User: Which surface does this minibinder cover on its target, a YbaB/EbfC DNA-binding family protein from Rhodococcus?

Target: MDTAETTITTATARNRSGTVSVRTTEQGLPVDLHIDQSELRYGAAQLAEQIVSLCRRATLEAAALHREELAGRGMPEGLLNRLGLPTHDDVQRARRDDARTAGSPSATGW

Starting binder: SNMKKITGKVKLPGMPEPIEVTITVEKSDESEEEIRKAFRENLSKVQPPEFVEFLIELLVKPMKN

Structure prediction before any mutation:
Amino acid sequence: MDTAETTITTATARNRSGTVSVRTTEQGLPVDLHIDQSELRYGAAQLAEQIVSLCRRATLEAAALHREELAGRGMPEGLLNRLGLPTHDDVQRARRDDARTAGSPSATGW
Amino acid sequence: SNMKKITGKVKLPGMPEPIEVTITVEKSDESEEEIRKAFRENLSKVQPPEFVEFLIELLVKPMKN
């Protein structure tokens, strides 16, 4: 009966320098984006890849927070899995994967 | 300081509210065409085309003045 929650869970991810910041919903839709003026000097392809990586991270973190909110309200784990909500392990794995690709041309915001 | 902030809003399908985007923009050595190509090639894989085109326009708008 008390399921009339309308709050949208979001999370923010930033690159290492803090020059790019993305906030997304748990579904991956951006709600805020901040780009510092200097980022285009490193090339538009690099900026685009940073935004992609930050969106992916923020989405995963928002979805994990949402999972925790629903679990705290008693939602069973089976339903959380059917909704596709990531666990803490999924977030940690994504962070390690981003760190492994830090030798790539596009650094991530970890 | 020569920092200019540009704020824009875009309505995406499936979102009830417009999304606000803020950038701080300086002139870039890249051409408008290079920016469009890079964002379409990289960002369209994970974001709706309405958002990608909006971002491109927001980034290139200062270059037209």

Advisor: It covers the target's strand from Val31 to Ile35, the preceding loop, and a helical stretch from Gln37 to Val52. The binder's second strand pairs with that strand, and its first helix lies against the helical surface. Every structure and binding effect described here is computed, not measured.

User: In the binder, Glu26 rests on the target's Gln37, and Leu59 grazes its Leu40. Do leucine in place of Glu26 and alanine in place of Leu59 disrupt association?

Advisor: Yes, predicted association is disrupted. The mutant has no reliable pose, so neither replacement can be singled out.

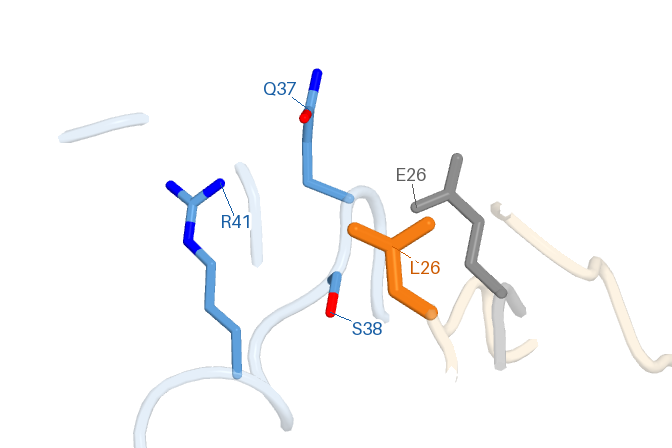
Leucine in place of Glu26 near the target's Gln37, Ser38 and Arg41, with the old side chain gray, the new one orange and target residues blue. In every panel, a dashed line is a polar contact in that particular model; some don't hold up in repeat predictions, and the text doesn't count them.

User: What would you anticipate from isoleucine in place of Leu12, a loop residue brushing the target's Pro30, with leucine in place of Ile23, a strand residue against its Ile35?

Advisor: A decline in predicted binding, with no dependable pose. Both replacements stay hydrophobic, so shape may matter at one or both sites.

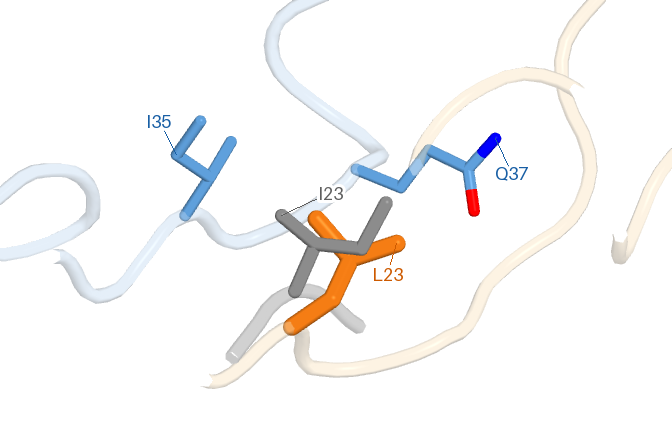
Leucine in place of Ile23, near the target's Ile35 and Gln37.

User: Verdict on serine in place of Met3, arginine in place of Ile19 and isoleucine in place of Val25? Met3 contacts the target's Gln37, Val25 just reaches it, and Ile19 covers its Pro30 and Val31.

Advisor: Detrimental in the prediction, and the pose is uncertain. Arginine may suit that nonpolar patch poorly, but its effect is not isolated.

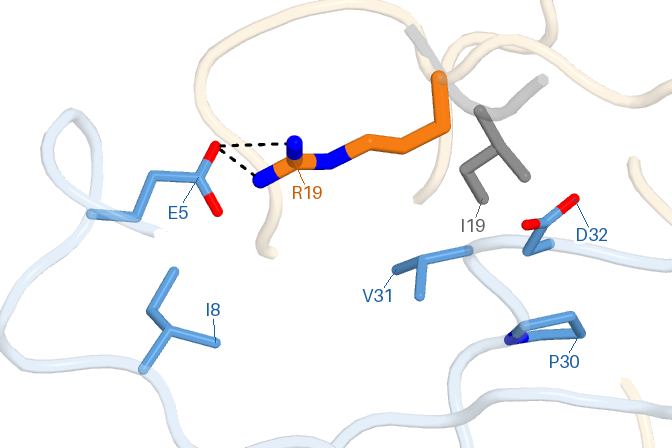
Arginine in place of Ile19, near the target's Pro30, Val31 and Asp32.

User: Do aspartate in place of Glu20, aspartate in place of Ile23 and leucine in place of Ala38 disrupt association? The old residues face the target's like-charged Asp32, its Ile35, and its Ala44 and Ala45, respectively.

Advisor: Yes, modelled association suffers, and no convincing pose emerges. Burying a charge at 23 or crowding the helices at 38 could each be responsible.

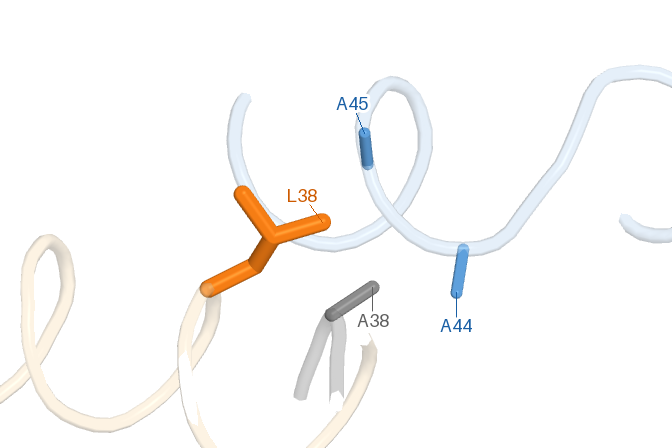
Leucine in place of Ala38, near the target's Ala44 and Ala45.

User: What about glycine in place of Glu26 alone, removing the loop side chain that rests on the target's Gln37?

Advisor: A large predicted improvement, making this the best design so far. Gly26 hydrogen-bonds through its backbone to Gln37, and the binder's Thr24 gains a hydrogen bond to the target's His34. Glycine's flexibility probably lets the loop settle closer.

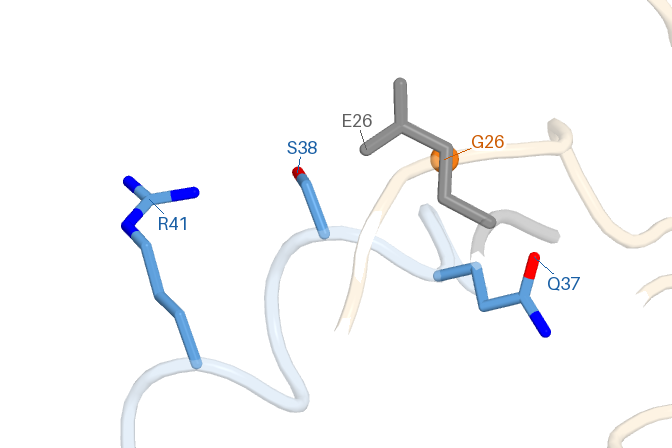
Glycine in place of Glu26, near the target's Gln37, Ser38 and Arg41.

User: Verdict on tyrosine in place of Glu20, glutamine in place of Val25 and proline in place of Glu30? Glu20 pairs backbones with the target's Val31 and Leu33, Val25 grazes its Gln37, and Glu30 hydrogen-bonds to its Ala44 backbone.

Advisor: Neutral, as modelled, so they are not kept. Tyr20 preserves the pairing without the charge repulsion, while Pro30 gives up the hydrogen bond and meets the target's Leu40. Gains and losses may cancel.

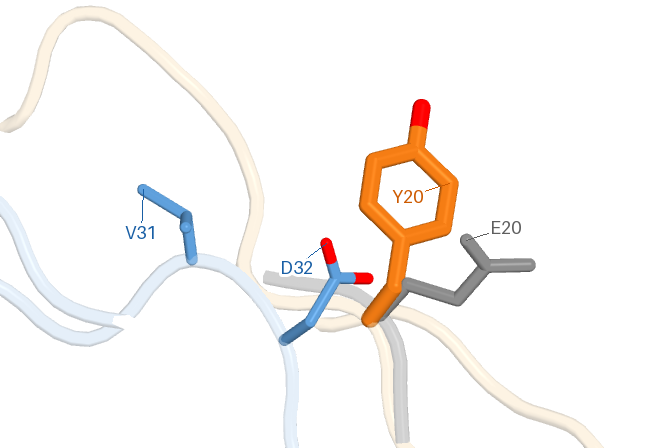
Tyrosine in place of Glu20, near the target's Val31 and Asp32.

User: Do glutamate in place of Met15, which leans on the target's Leu29, and alanine in place of Val25, at the edge of its Gln37, disrupt association?

Advisor: Yes, severely, according to the prediction. Both positions keep their contacts, but the hydrogen bond to the target's His34 and some nearby packing disappear, suggesting an indirect effect.

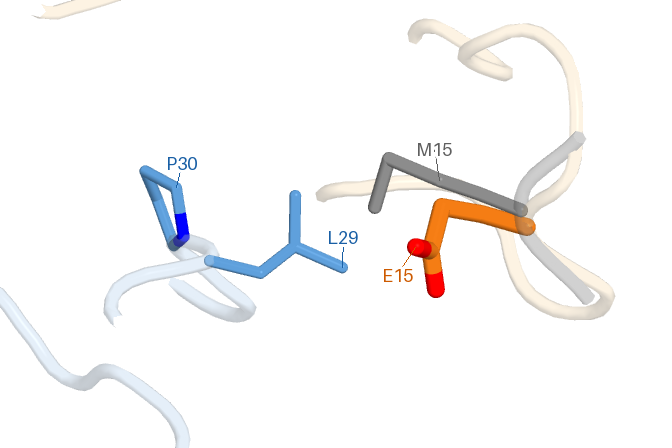
Glutamate in place of Met15, near the target's Leu29 and Pro30.

User: What would you expect from alanine in place of Val21, against the target's Leu33, with tyrosine in place of Glu30, against its Gly43 and Ala44?

Advisor: A computed decline. Ala21 hardly reaches Leu33, and Tyr30 turns to the target's Gln37 and Leu40. Its new hydrogen bond to Gln37 apparently cannot offset what is lost.

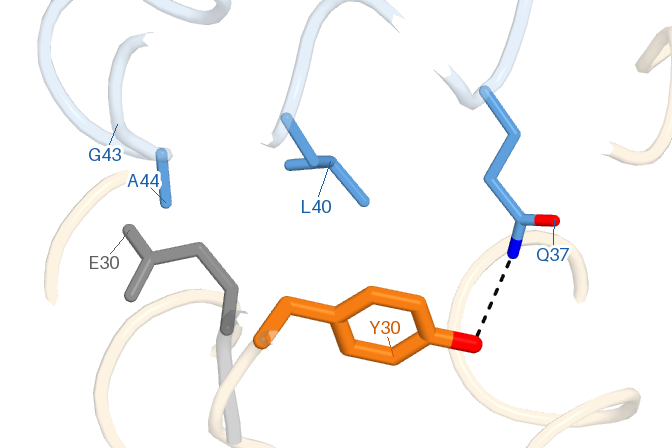
Tyrosine in place of Glu30, near the target's Gln37, Leu40, Gly43 and Ala44.

User: Verdict on methionine in place of Phe51, which sits in the second helix against the target's Pro30?

Advisor: Strongly detrimental to predicted binding. Met51 still meets Pro30, but the binder shifts and its Glu20 loses backbone pairing with the target's Val31. The rigid ring may help hold this design's pose.

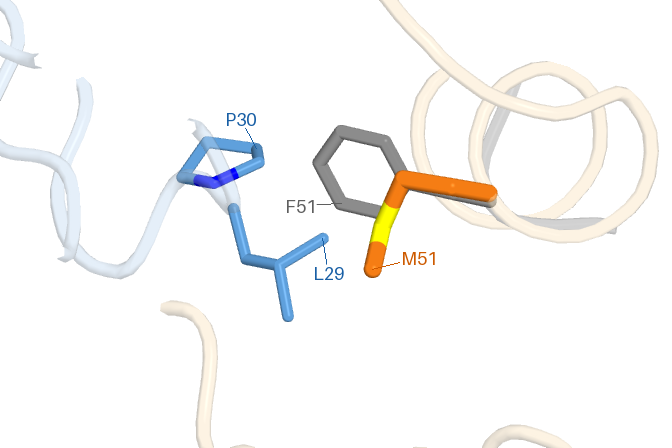
Methionine in place of Phe51 near the target's Leu29 and Pro30, with the old binder laid onto the new pose.

User: Do glutamine in place of Glu20, glutamate in place of Ser28 and valine in place of Ile35 disrupt association? Glu20 lies by the target's Asp32, Ser28 touches its Leu40, and the binder's Ile35 touches both Leu40 and Ala44.

Advisor: Yes, predicted association falls sharply, leaving no trustworthy pose. Added charge and reduced packing around Leu40 are possible causes.

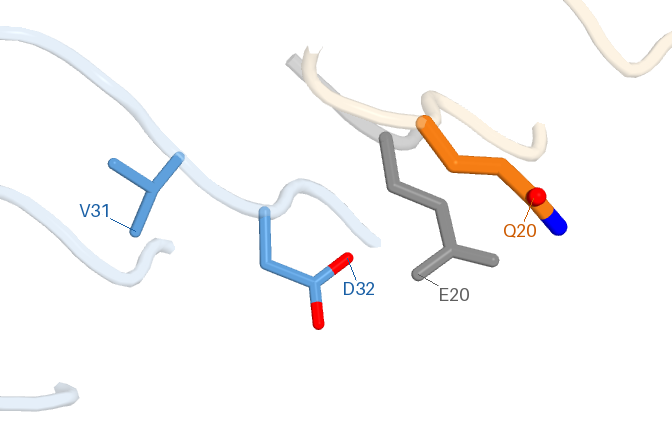
Glutamine in place of Glu20, near the target's Val31 and Asp32.

User: What would you anticipate from alanine in place of Val25 by itself, given valine's marginal contact with the target's Gln37?

Advisor: A steep predicted decline. Ala25 still grazes Gln37, but contacts with the target's His34, Leu40 and Ile35 are lost elsewhere. Valine, a good strand former, may brace this arrangement. This replacement could also account for the earlier decline alongside Glu15.

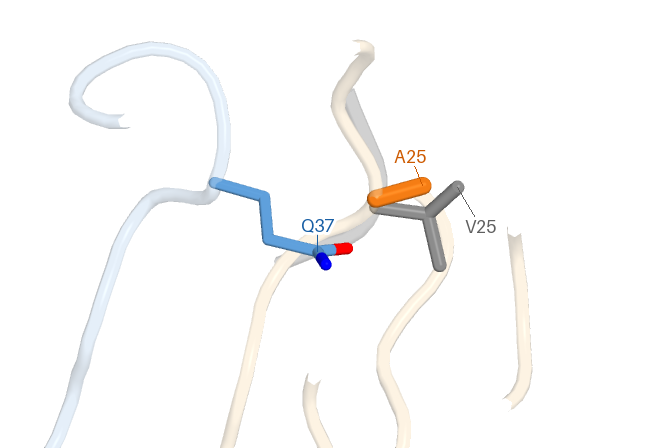
Alanine in place of Val25, near the target's Gln37.

User: Verdict on asparagine in place of Glu20, beside the target's Asp32, with tyrosine in place of Glu34, a helix residue skimming its Ala44?

Advisor: Highly detrimental in the model. Asn20 hydrogen-bonds to Asp32 and Tyr34 packs against Ala44, but the binder's Gln47 and Phe51 leave the target's Pro30. That loss may outweigh the gains.

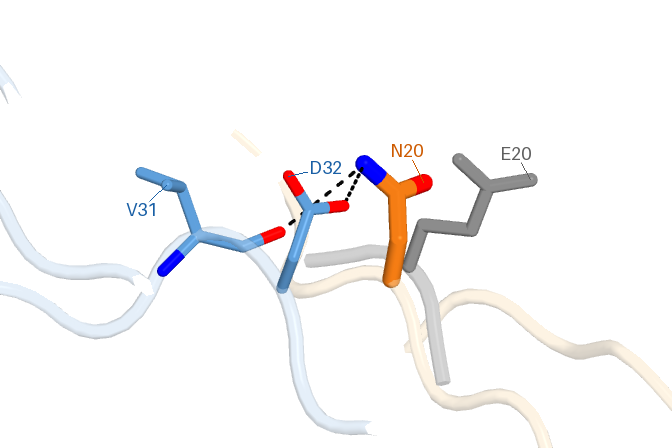
Asparagine in place of Glu20, near the target's Val31 and Asp32.

User: Does asparagine in place of Glu20 disrupt association when paired with threonine in place of Ser28, the loop residue on the target's Leu40?

Advisor: No, predicted association is essentially unaffected, and the best design so far stands. Asn20 again bonds to the target's Asp32, and Thr28 keeps the Leu40 contact. This points to Tyr34 as the previous mutant's problem, without proving it.

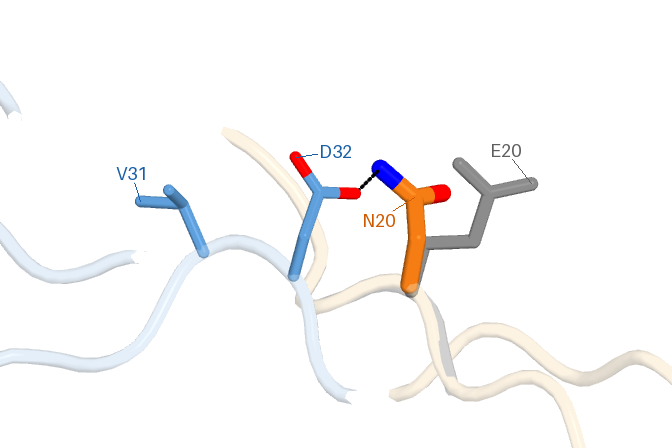
Asparagine in place of Glu20, shown in this mutant beside the target's Val31 and Asp32.

User: What would you expect from combining glutamate in place of Met15, alanine in place of Val25 and methionine in place of Phe51? The old residues meet the target's Leu29, Gln37 and Pro30, respectively.

Advisor: A predicted improvement, and this becomes the best design so far. The binder shifts: Ala25 now packs against the target's Ile35, Met51 stays on Pro30, and Glu15 only brushes Gln27 and Leu29. Methionine may favor a shifted pose that a small residue at 25 accommodates, which would explain why the combination helps when its tested parts do not.

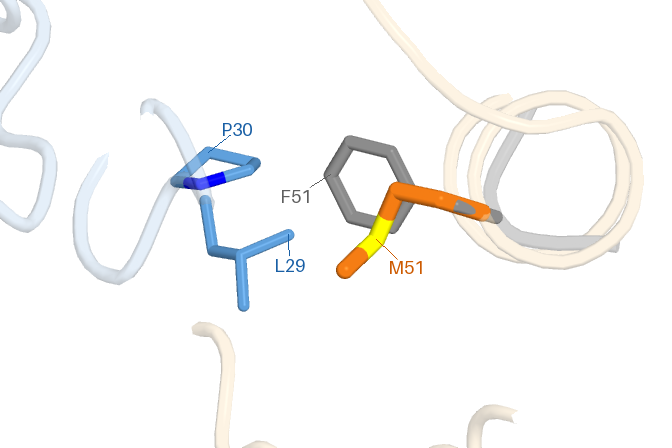
Methionine in place of Phe51 near the target's Leu29 and Pro30, with the old binder overlaid on this mutant's pose.

User: Verdict on methionine in place of Leu43, a first-helix residue in light contact with the target's Ile51 and Val52?

Advisor: Very detrimental, as computed. Met43 packs against both and against the target's Ala48, but the pose moves and the binder's Thr22 and Thr24 lose backbone bonds to the target's Val31 and Leu33. Closer helix packing seems to cost strand pairing.

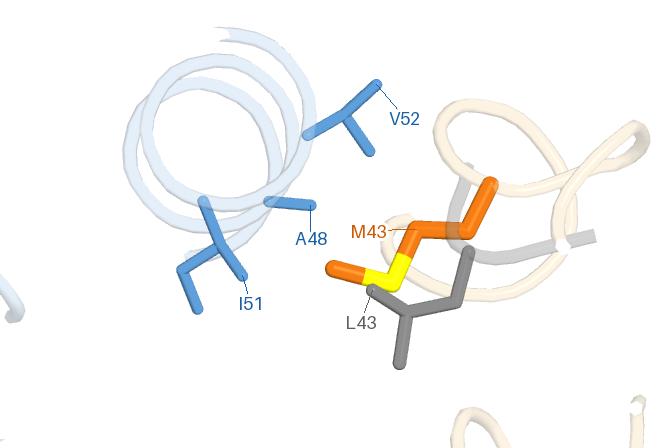
Methionine in place of Leu43, near the target's Ala48, Ile51 and Val52.

User: Do lysine in place of that same Leu43 and methionine in place of Leu55, which lies on the target's Pro30, disrupt association?

Advisor: Yes, modelled association is badly disrupted, with no credible pose. Lysine's charge beside a hydrophobic surface is a plausible cause, though Met55 may contribute.

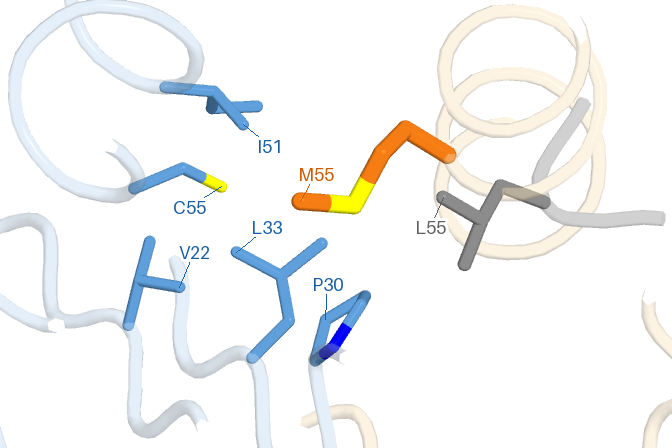
Methionine in place of Leu55, near the target's Pro30, Leu33, Ile51 and Cys55.

User: What would you anticipate from valine in place of Glu20, now barely reaching the target's Pro30 and Val31, with alanine in place of Pro62, which has no stable target contact?

Advisor: An improvement in predicted binding, and both are carried forward. Neither gains a contact, although the binder's Glu15 settles onto the target's Leu29. The contacts explain little; valine suits strands and alanine suits helices, so the fold may be steadier.

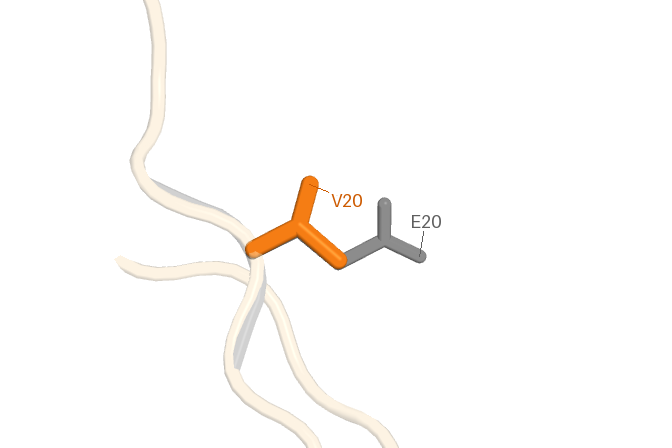
Valine in place of Glu20, with no target residue close enough to draw.

User: Verdict on leucine in place of Phe39 and proline in place of Val46? Phe39 covers the target's Leu47, Ala48 and Ile51, and Val46 its Val52, Cys55 and Arg56.

Advisor: Neutral in the prediction, so neither is kept. Both new residues touch the target only lightly, but the binder's Ile35 and Leu43 gain packing on the target's helix, perhaps compensating.

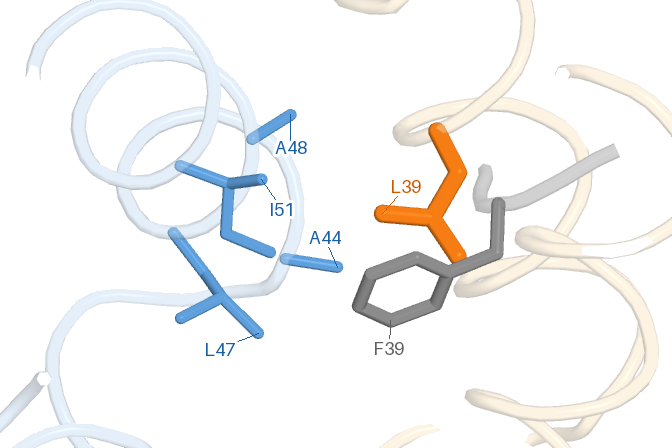
Leucine in place of Phe39, near the target's Ala44, Leu47, Ala48 and Ile51.

User: Which design is best overall?

Advisor: The one carrying Glu15, Val20, Ala25, Gly26, Met51 and Ala62. Its modelled interface is confident, and its predicted binding is far better than the starting binder's.

Final binder: SNMKKITGKVKLPGEPEPIVVTITAGKSDESEEEIRKAFRENLSKVQPPEMVEFLIELLVKAMKN

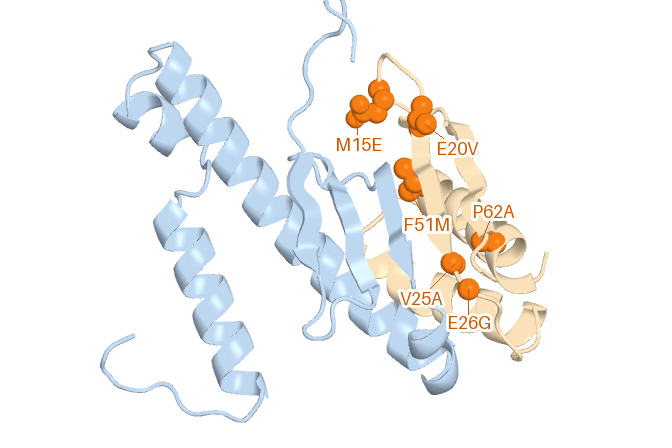
The final complex, with the target pale blue, the binder pale orange and side chains that differ from the start as orange spheres.

User: What does this target want from a binder?

Advisor: The predictions favor backbone pairing, with the binder's Thr22, Thr24 and Gly26 running along the target's Val31, Leu33 and Ile35. Glycine at 26 gives the clearest single gain.

Nonpolar packing surrounds that strand. The binder's Leu12 and Ile19 cover the target's Leu29, Ile23 covers Leu33, and Met51 and Leu55 cover Pro30. Against the target's helix, the binder uses a small Ala38 and hydrophobic Phe39 and Val46, though the last two tolerate a joint replacement. The binder's Glu30 and Gln47 add hydrogen bonds to the target's backbone.

The predictions disfavor longer or charged residues at binder position 43 and, less certainly, charges at 19 and 23. Ala25 and Met51 are favored only together, in designs that also carry Glu15. Above all, avoid adding a local contact at the expense of strand pairing.